Fitting a minibinder to a helix and an open strand edge

A site that sets a greasy helix face beside an exposed strand edge poses a double problem. A binder has to cover the nonpolar side chains and satisfy the strand's backbone hydrogen bonds, all within a rim of charged residues. The target here was an AbrB/MazE/SpoVT family DNA-binding domain-containing protein from Thermoprotei, and its partner was a 70-residue minibinder.

Target sequence: MLLRELEVRYARFTLKVDEKGRVTIPQVVRELLGIEPGTLVEMSLDESTKSVIIKPVFSGVVVSYRVSLRSREELVEAIRTVLEEGSELKQVECKELECLIRVLALDTAVAEQVAEKLRLRGLNLVEYSIL

Starting binder sequence: QKTLIEIIIIAVRRFLELQEELHKKGKKANLKLTIKQQSDRKDKKKLKVEIKVESEDEEEKEVIELEAIQ

Here is the predicted structure of the unmutated complex.
């Protein structure tokens, strides 16, 4: 699990620019960053390094919550807790009772409020990260 | 939002049902639920829920399309 996370964070992709100047963002990158058809992205040019940075333009932050469940029913409670604060659920990935819940939250304050509420409701929030 | 929340919970419960079915068969599987909102030109929002099941001997995908109740 940890090795796979590092591989995704540092993955490099070789992409072809087509005749109209387009590139396809790899699916694994789109899933990690919450990019969907219609998502606005900001492209920043750095002439000194001859590089560009593409960032999604959200009216919020992407948050990943790792929870260790004591029962499968706790997943429903975790998801309901996330949704009650107005966050948009993007993805849930579970291996047995270890789940990663990825959401789009309004801001970091909301993301932290969700983390606190998960713990107050007795859910085992192992960690979370704000992208 | 209450209606959207209920639809999402339905998808989560289907996800849990699939996990339980695999567990009863003695299979260990990684399950991934992906929720995508789809715009259409009639201002309705659709949720495309993709449930991907990965086990040691096969990979299955279930796609559920749900429409938000206004």
């Amino acid at each position: 699990m940890l090795l796979r996370e590092l591989e995704v964070r540092y993955a490099r992709f070789t992409l072809k620019v087509d005749e109209k100047g387009r590139v396809t963002i790899p699916q694994v990158v789109r899933e990690l960053l919450g990019i969907e058809p219609g998502t606005l992205v900001e492209m920043s040019l750095d002439e000194s390094t001859k590089s560009v940075i593409i960032k999604p333009v959200f009216s919020g932050v992407v948050v990943s919550y790792r929870v260790s469940l004591r029962s499968r029913e706790e997943l429903v409670e975790a998801i309901r807790t996330v949704l009650e604060e107005g966050s948009e659920l993007k993805q849930v990935e579970c291996k047995e009772l270890e789940c990663l819940i990825r959401v789009l939250a309004l801001d970091t304050a909301v993301a932290e409020q969700v983390a606190e509420k998960l713990r107050l409701r007795g859910l085992n929030l192992v960690e979370y990260s704000i992208l | 939002q209450k209606t959207l929340i209920e639809i999402i919970i339905i998808a989560v419960r289907r996800f849990l049902e699939l996990q339980e079915e695999l567990h009863k068969k003695g299979k260990k599987a990684n399950l991934k639920l992906t929720i995508k909102q789809q715009s259409d030109r009639k201002d309705k929002k659709k949720l495309k829920v993709e449930i991907k099941v990965e086990s040691e001997d096969e990979e299955e995908k279930e796609v559920i399309e749900l429409e938000a109740i206004q």

Every structure and outcome here reflects a computed view of the interface, not a laboratory measurement.

In the starting model, the binder's first helix laid Ile5, Ile8, Ile9, Val12, Phe15 and Leu16 across a target patch that included Leu75, Val76, Ile79 and Leu83. On the binder's first strand, Leu31, Leu33 and Ile35 made backbone hydrogen bonds with target Cys94, Val92 and Lys90, respectively. Each round applied one swap to the current lead, meaning the best binder up to that point.

The first round evaluated p.Asn30Thr, on the binder's first strand. This binder was predicted to bind more strongly than the starting design. Asparagine had rested against target Lys95, whereas threonine met target Glu93. Threonine branches close to the backbone and favors strands, so it may have steadied the segment that pairs with the target. The swap was kept.

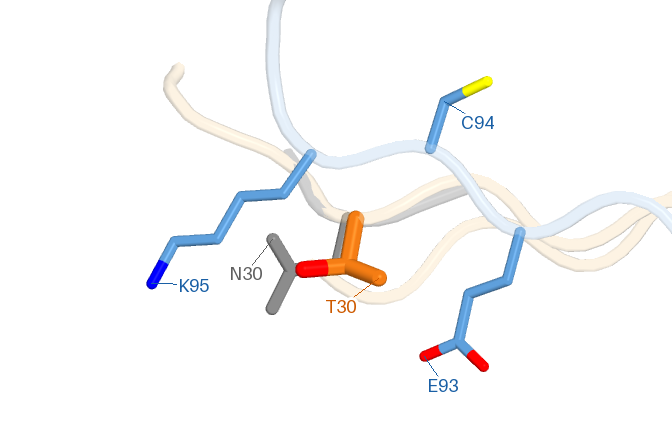
The p.Asn30Thr swap, with the old side chain in gray, the new one in orange, and target Glu93, Cys94 and Lys95 in blue. The close-ups each come from a single predicted structure, whose polar contacts are dashed; the description keeps to bonds found in a majority of the models.

Binding was next examined for p.Leu33Phe, midway along that strand, and the result was a large predicted loss relative to the current lead. The backbone hydrogen bond to target Val92 survived, and the ring added contact with target Leu89 and Val92. Extra contact need not mean a better fit, and the rigid ring was probably the wrong shape for this space. Leucine stayed.

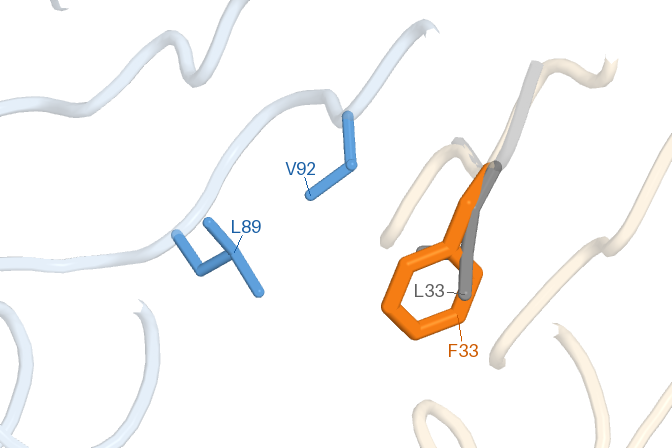
The p.Leu33Phe swap beside target Leu89 and Val92.

In the model, p.Leu16Tyr, on the first helix, appeared to leave the binder worse at binding the target. Leucine had touched target Arg72 and Leu75, while tyrosine kept Arg72 and traded Leu75 for Leu97. The binder shifted, and although new contacts formed, its Ile5 and Ile8 left target Leu83. The larger side chain may have levered the helix out of its seat, and it was not kept.

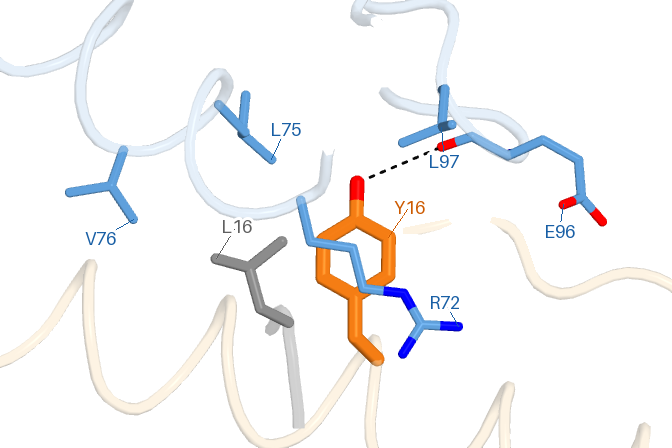
The p.Leu16Tyr swap among target Arg72, Leu75, Val76 and Leu97.

The next round evaluated p.Phe15Asp, on the same helix. This binder was predicted to bind far more weakly than the current lead. Phenylalanine had spanned target Leu75 and Cys94, linking the helix and strand sides of the site. With aspartate, the model could not place the binder reliably. Losing the ring and putting a charge against nonpolar surface were both plausible costs. The swap was dropped.

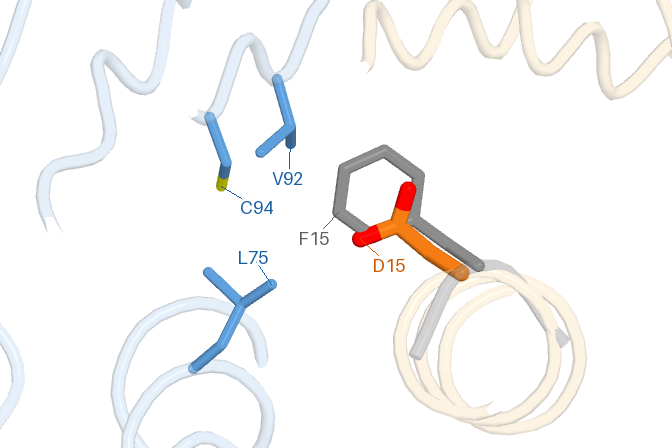
The p.Phe15Asp variant overlaid on the earlier pose, with target Leu75, Val92 and Cys94.

For p.Ala29Gly, in the loop before the first strand, the computed result was a loss in binding relative to the current lead. Both residues only grazed target Cys94, Lys95 and Glu96, and contacts were gained elsewhere, so the interface did not explain the loss. Glycine may have made the entry to the strand too flexible. Alanine remained.

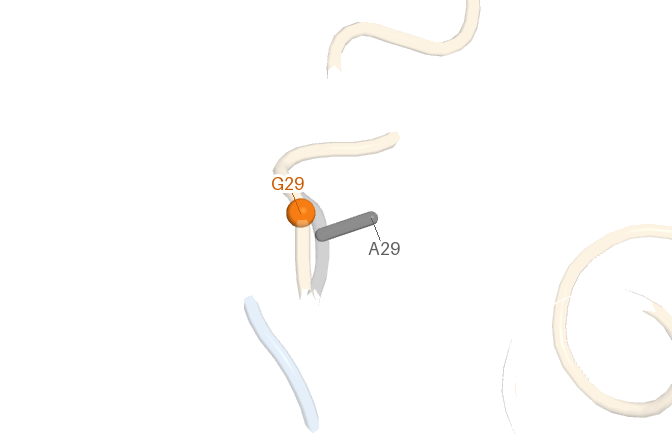
The p.Ala29Gly swap, with no target residue near enough to draw.

In the model, p.Lys32Ile, on the first strand, appeared to leave the binder better at binding the target. Lysine had formed a salt bridge with target Glu31, but also sat near the like charge of target Arg4. Isoleucine shed both interactions while staying against target Gln91 and Glu93, and binder Gln38 gained a hydrogen bond to target Glu88. Relief of repulsion and isoleucine's preference for strands could each have helped. The swap joined p.Asn30Thr in the lead.

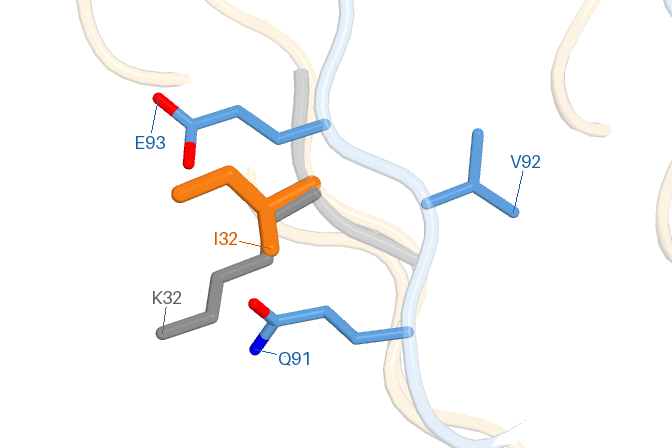
The p.Lys32Ile swap by target Gln91, Val92 and Glu93, with the old binder overlaid on the new pose.

The following round evaluated p.Glu6Lys, on the first helix. This binder was predicted to bind far more weakly than the current lead. Neither residue held a lasting contact with the target, but the hydrogen bond from binder Gln38 to target Glu88 disappeared. That hardly explained so large a loss, and the charge reversal may have upset the binder's wider electrostatic balance. It was discarded.

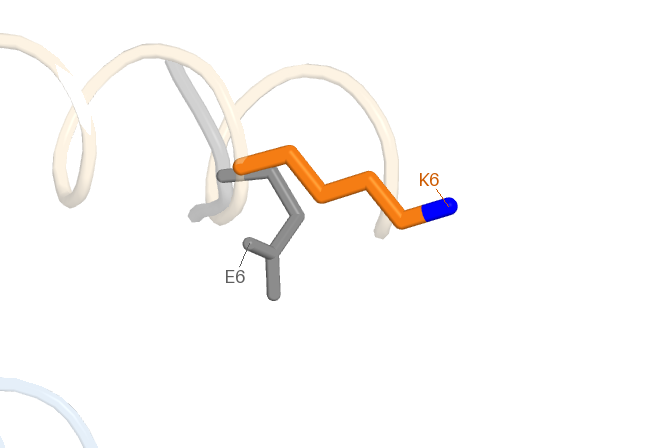
An overlay for p.Glu6Lys, with no target residue within drawing range.

Binding was then examined for p.Leu33Trp, and the result was a large predicted loss relative to the current lead. Leucine had sat within the strand pairing, its backbone bonded to target Val92, while the tryptophan variant yielded no trustworthy arrangement of the complex. Together with the phenylalanine result, this suggested too little room for an aromatic ring. Leucine was retained.

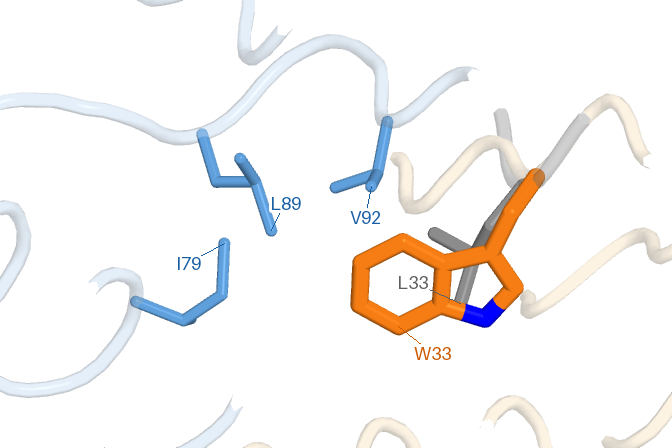
The p.Leu33Trp variant overlaid on the earlier pose, with target Ile79, Leu89 and Val92.

As modelled, p.Lys46Tyr, on the second strand, appeared to leave the binder much worse at binding the target. Neither side chain engaged the target consistently, yet the binder shifted. Its Ile5 and Ile8 lost target Leu83 and its Val12 lost target Ile79, while its Leu4 moved onto target Leu83 and Leu89. The effect was presumably indirect, through the binder's own fold. The lead was unchanged.

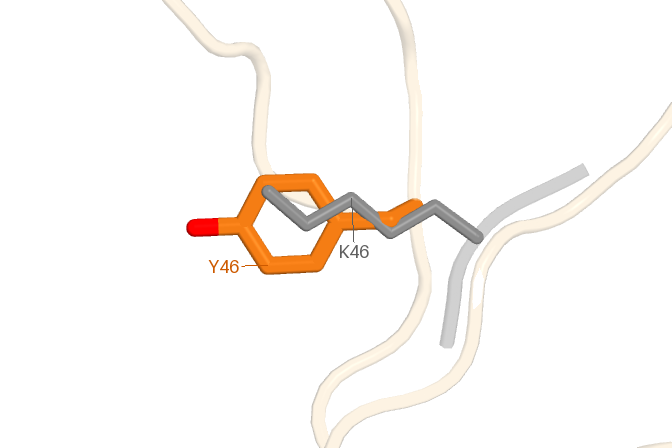
An overlay for p.Lys46Tyr, with no target residue close enough to show.

Another round evaluated p.Leu16Val, on the first helix. This binder was predicted to bind more strongly than the current lead. Valine preserved leucine's contacts with target Arg72 and Leu75, while binder Val12 reached target Val76 and binder His23 reached target Arg72. In exchange, binder Gln19 lost its hydrogen bond to the backbone of target Glu96, and binder Glu20 lost its salt bridge to target Arg72. Given the loss with tyrosine, a smaller side chain plausibly let the helix settle more snugly. The swap was carried forward.

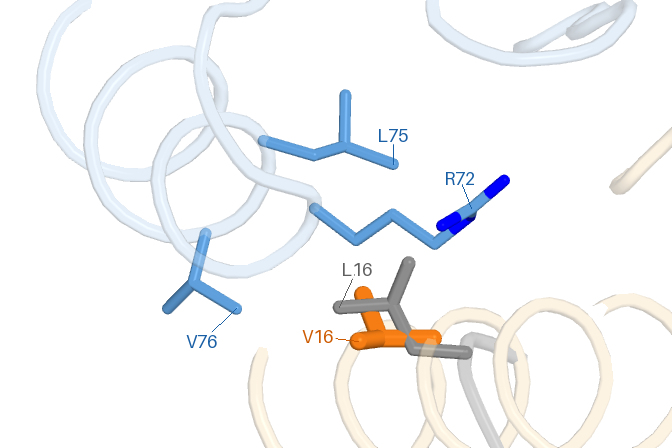
The p.Leu16Val swap facing target Arg72, Leu75 and Val76.

For p.Leu33Met, on the first strand, the computed result was a loss in binding relative to the current lead. Methionine kept the backbone bond to target Val92 and also leaned against that residue. However, binder Ile9, Ile35 and Gln38 lost their packing with target Ile79, Lys90 and Glu88, respectively. A longer, flexible chain may have been easier to house than a ring while still disturbing its neighbors. It was not adopted.

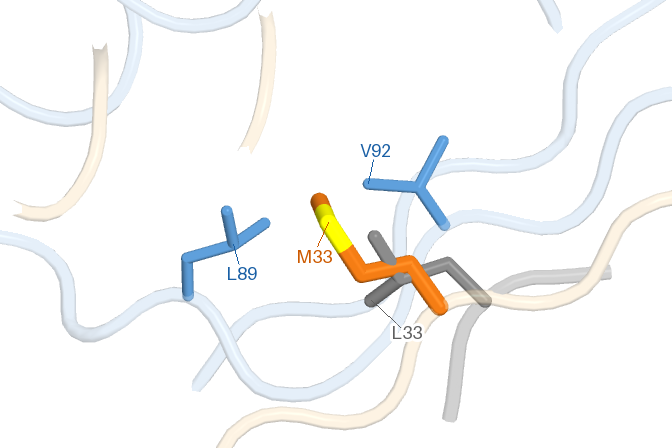
The p.Leu33Met swap beside target Leu89 and Val92.

In the model, p.Lys25His, late in the first helix, appeared to leave the binder worse at binding the target. Neither residue made a persistent target contact, but the variant docked differently. Local contacts offered no explanation, and lysine stayed.

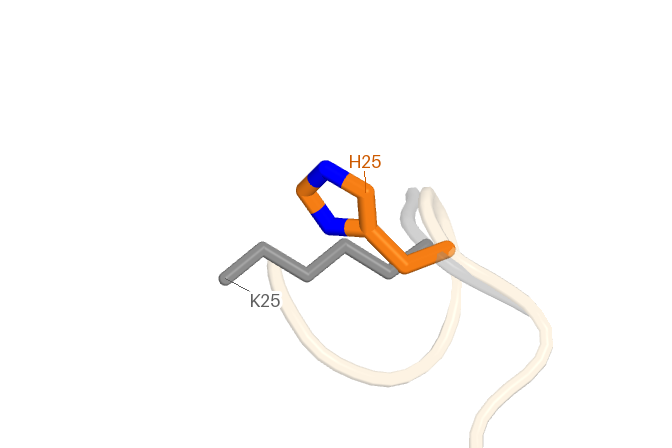
An overlay for p.Lys25His, with no target residue near enough to appear.

The next round evaluated p.Asp43Leu, in a binder loop. This binder was predicted to bind more weakly than the current lead. The position had no stable target contact before or after, although the binder took up a different pose. Aspartate often suits exposed turns better than leucine does, which may have mattered here. The swap was set aside.

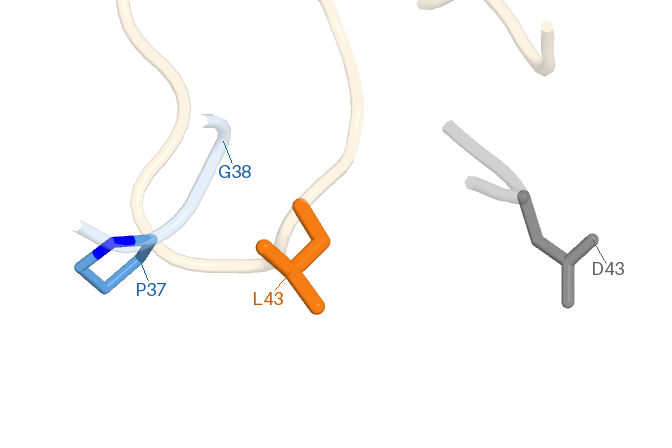
The p.Asp43Leu swap near target Pro37 and Gly38, with the old binder overlaid on the new pose.

Binding was examined for p.Ile5Asp, early in the first helix, and the result was a predicted loss relative to the current lead. Aspartate touched target Leu83 as isoleucine had, and binder Ile9 now reached it too. The likely problem was the kind of contact, since a carboxylate gives up water for little return beside a leucine. Isoleucine remained.

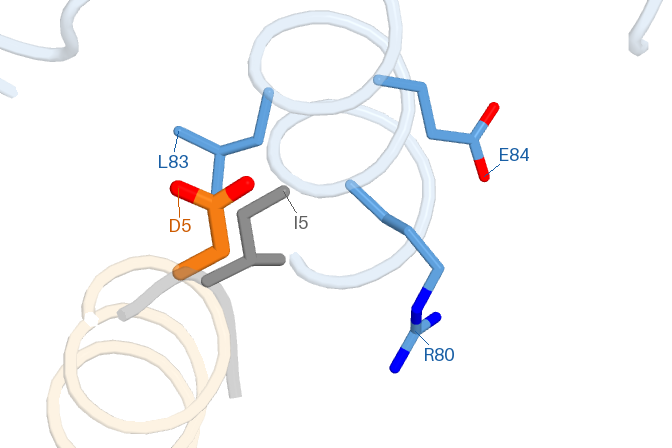
The p.Ile5Asp swap near target Arg80, Leu83 and Glu84.

In the model, p.Gln19Gly, on the first helix, appeared to leave the binder no better or worse at binding the target. Glutamine had lain against target Arg72, which glycine scarcely reached. Binder Glu20 regained its salt bridge to that arginine while binder His23 lost touch with it, so the changes may have offset each other. The lead kept glutamine.

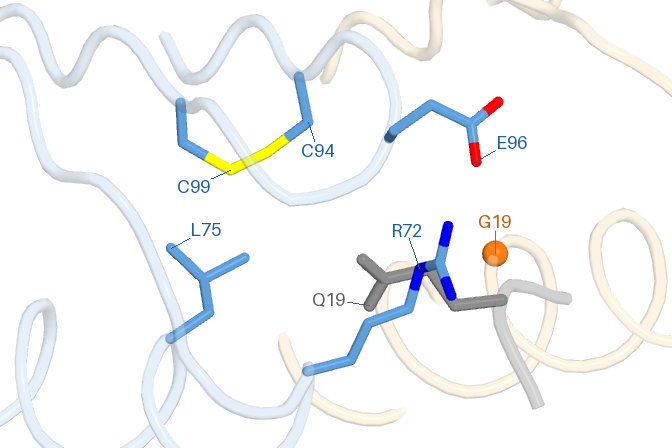
The p.Gln19Gly swap among target Arg72, Leu75, Cys94 and Glu96.

A further round evaluated p.His23Ser, one helical turn along. This binder was predicted to bind more weakly than the current lead. Histidine had rested on target Arg72, whereas serine found no lasting contact and the binder sat differently. Because the same contact had vanished without cost in the previous round, its loss alone was an unconvincing explanation. Histidine was retained.

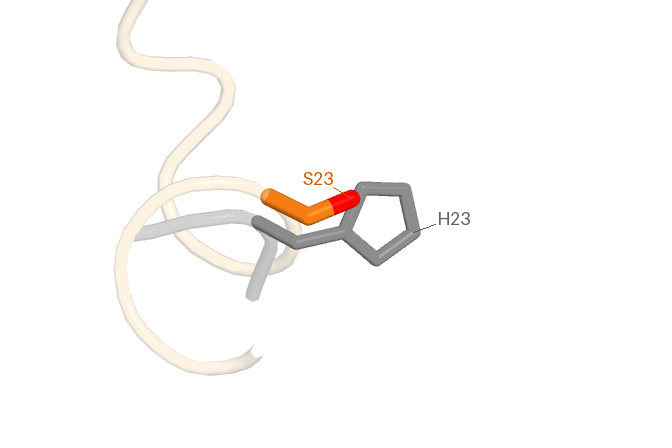
An overlay for p.His23Ser, with no target residue close enough to draw.

For p.Lys42Tyr, in a binder loop, the computed result was a loss in binding relative to the current lead. Neither residue held onto the target, but the docking arrangement changed. The contacts did not reveal why, and the swap was dropped.

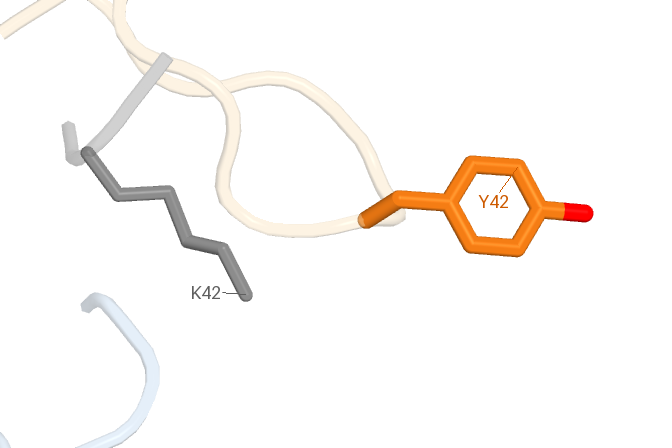
An overlay for p.Lys42Tyr, with no target residue in drawing range.

The best design overall carried p.Leu16Val/p.Asn30Thr/p.Lys32Ile. It was predicted to bind far better than the starting binder, and its interface was modelled with confidence.

Final binder sequence: QKTLIEIIIIAVRRFVELQEELHKKGKKATLILTIKQQSDRKDKKKLKVEIKVESEDEEEKEVIELEAIQ

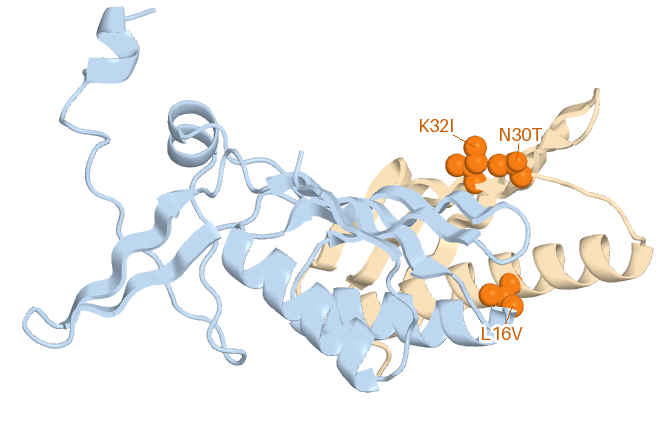
The whole final complex, with the target in pale blue, the binder in pale orange, and the side chains of p.Leu16Val/p.Asn30Thr/p.Lys32Ile as orange spheres.

The predictions favored a binder with a nonpolar helix face, in which Ile5, Ile8, Ile9 and Val12 covered the target helix from Leu75 to Leu83. Binder Phe15 bridged target Leu75, Val92 and Cys94, and position 16 did best with a small hydrophobic side chain, valine outperforming leucine and tyrosine falling behind it. Binder Gln19, Glu20 and His23 gathered around target Arg72, although the glutamine side chain appeared dispensable.

Along the target's strand edge, the predictions favored backbone pairing through binder Leu31, Leu33 and Ile35, supported by uncharged, strand-forming threonine at position 30 and isoleucine at 32. Leucine suited position 33 better than methionine and far better than phenylalanine or tryptophan. The predictions also argued against aspartate at binder positions 5 and 15, serine at 23, glycine at 29, and treating the charged residues at 6, 25, 42, 43 and 46 as free to change merely because they lacked a lasting hold on the target.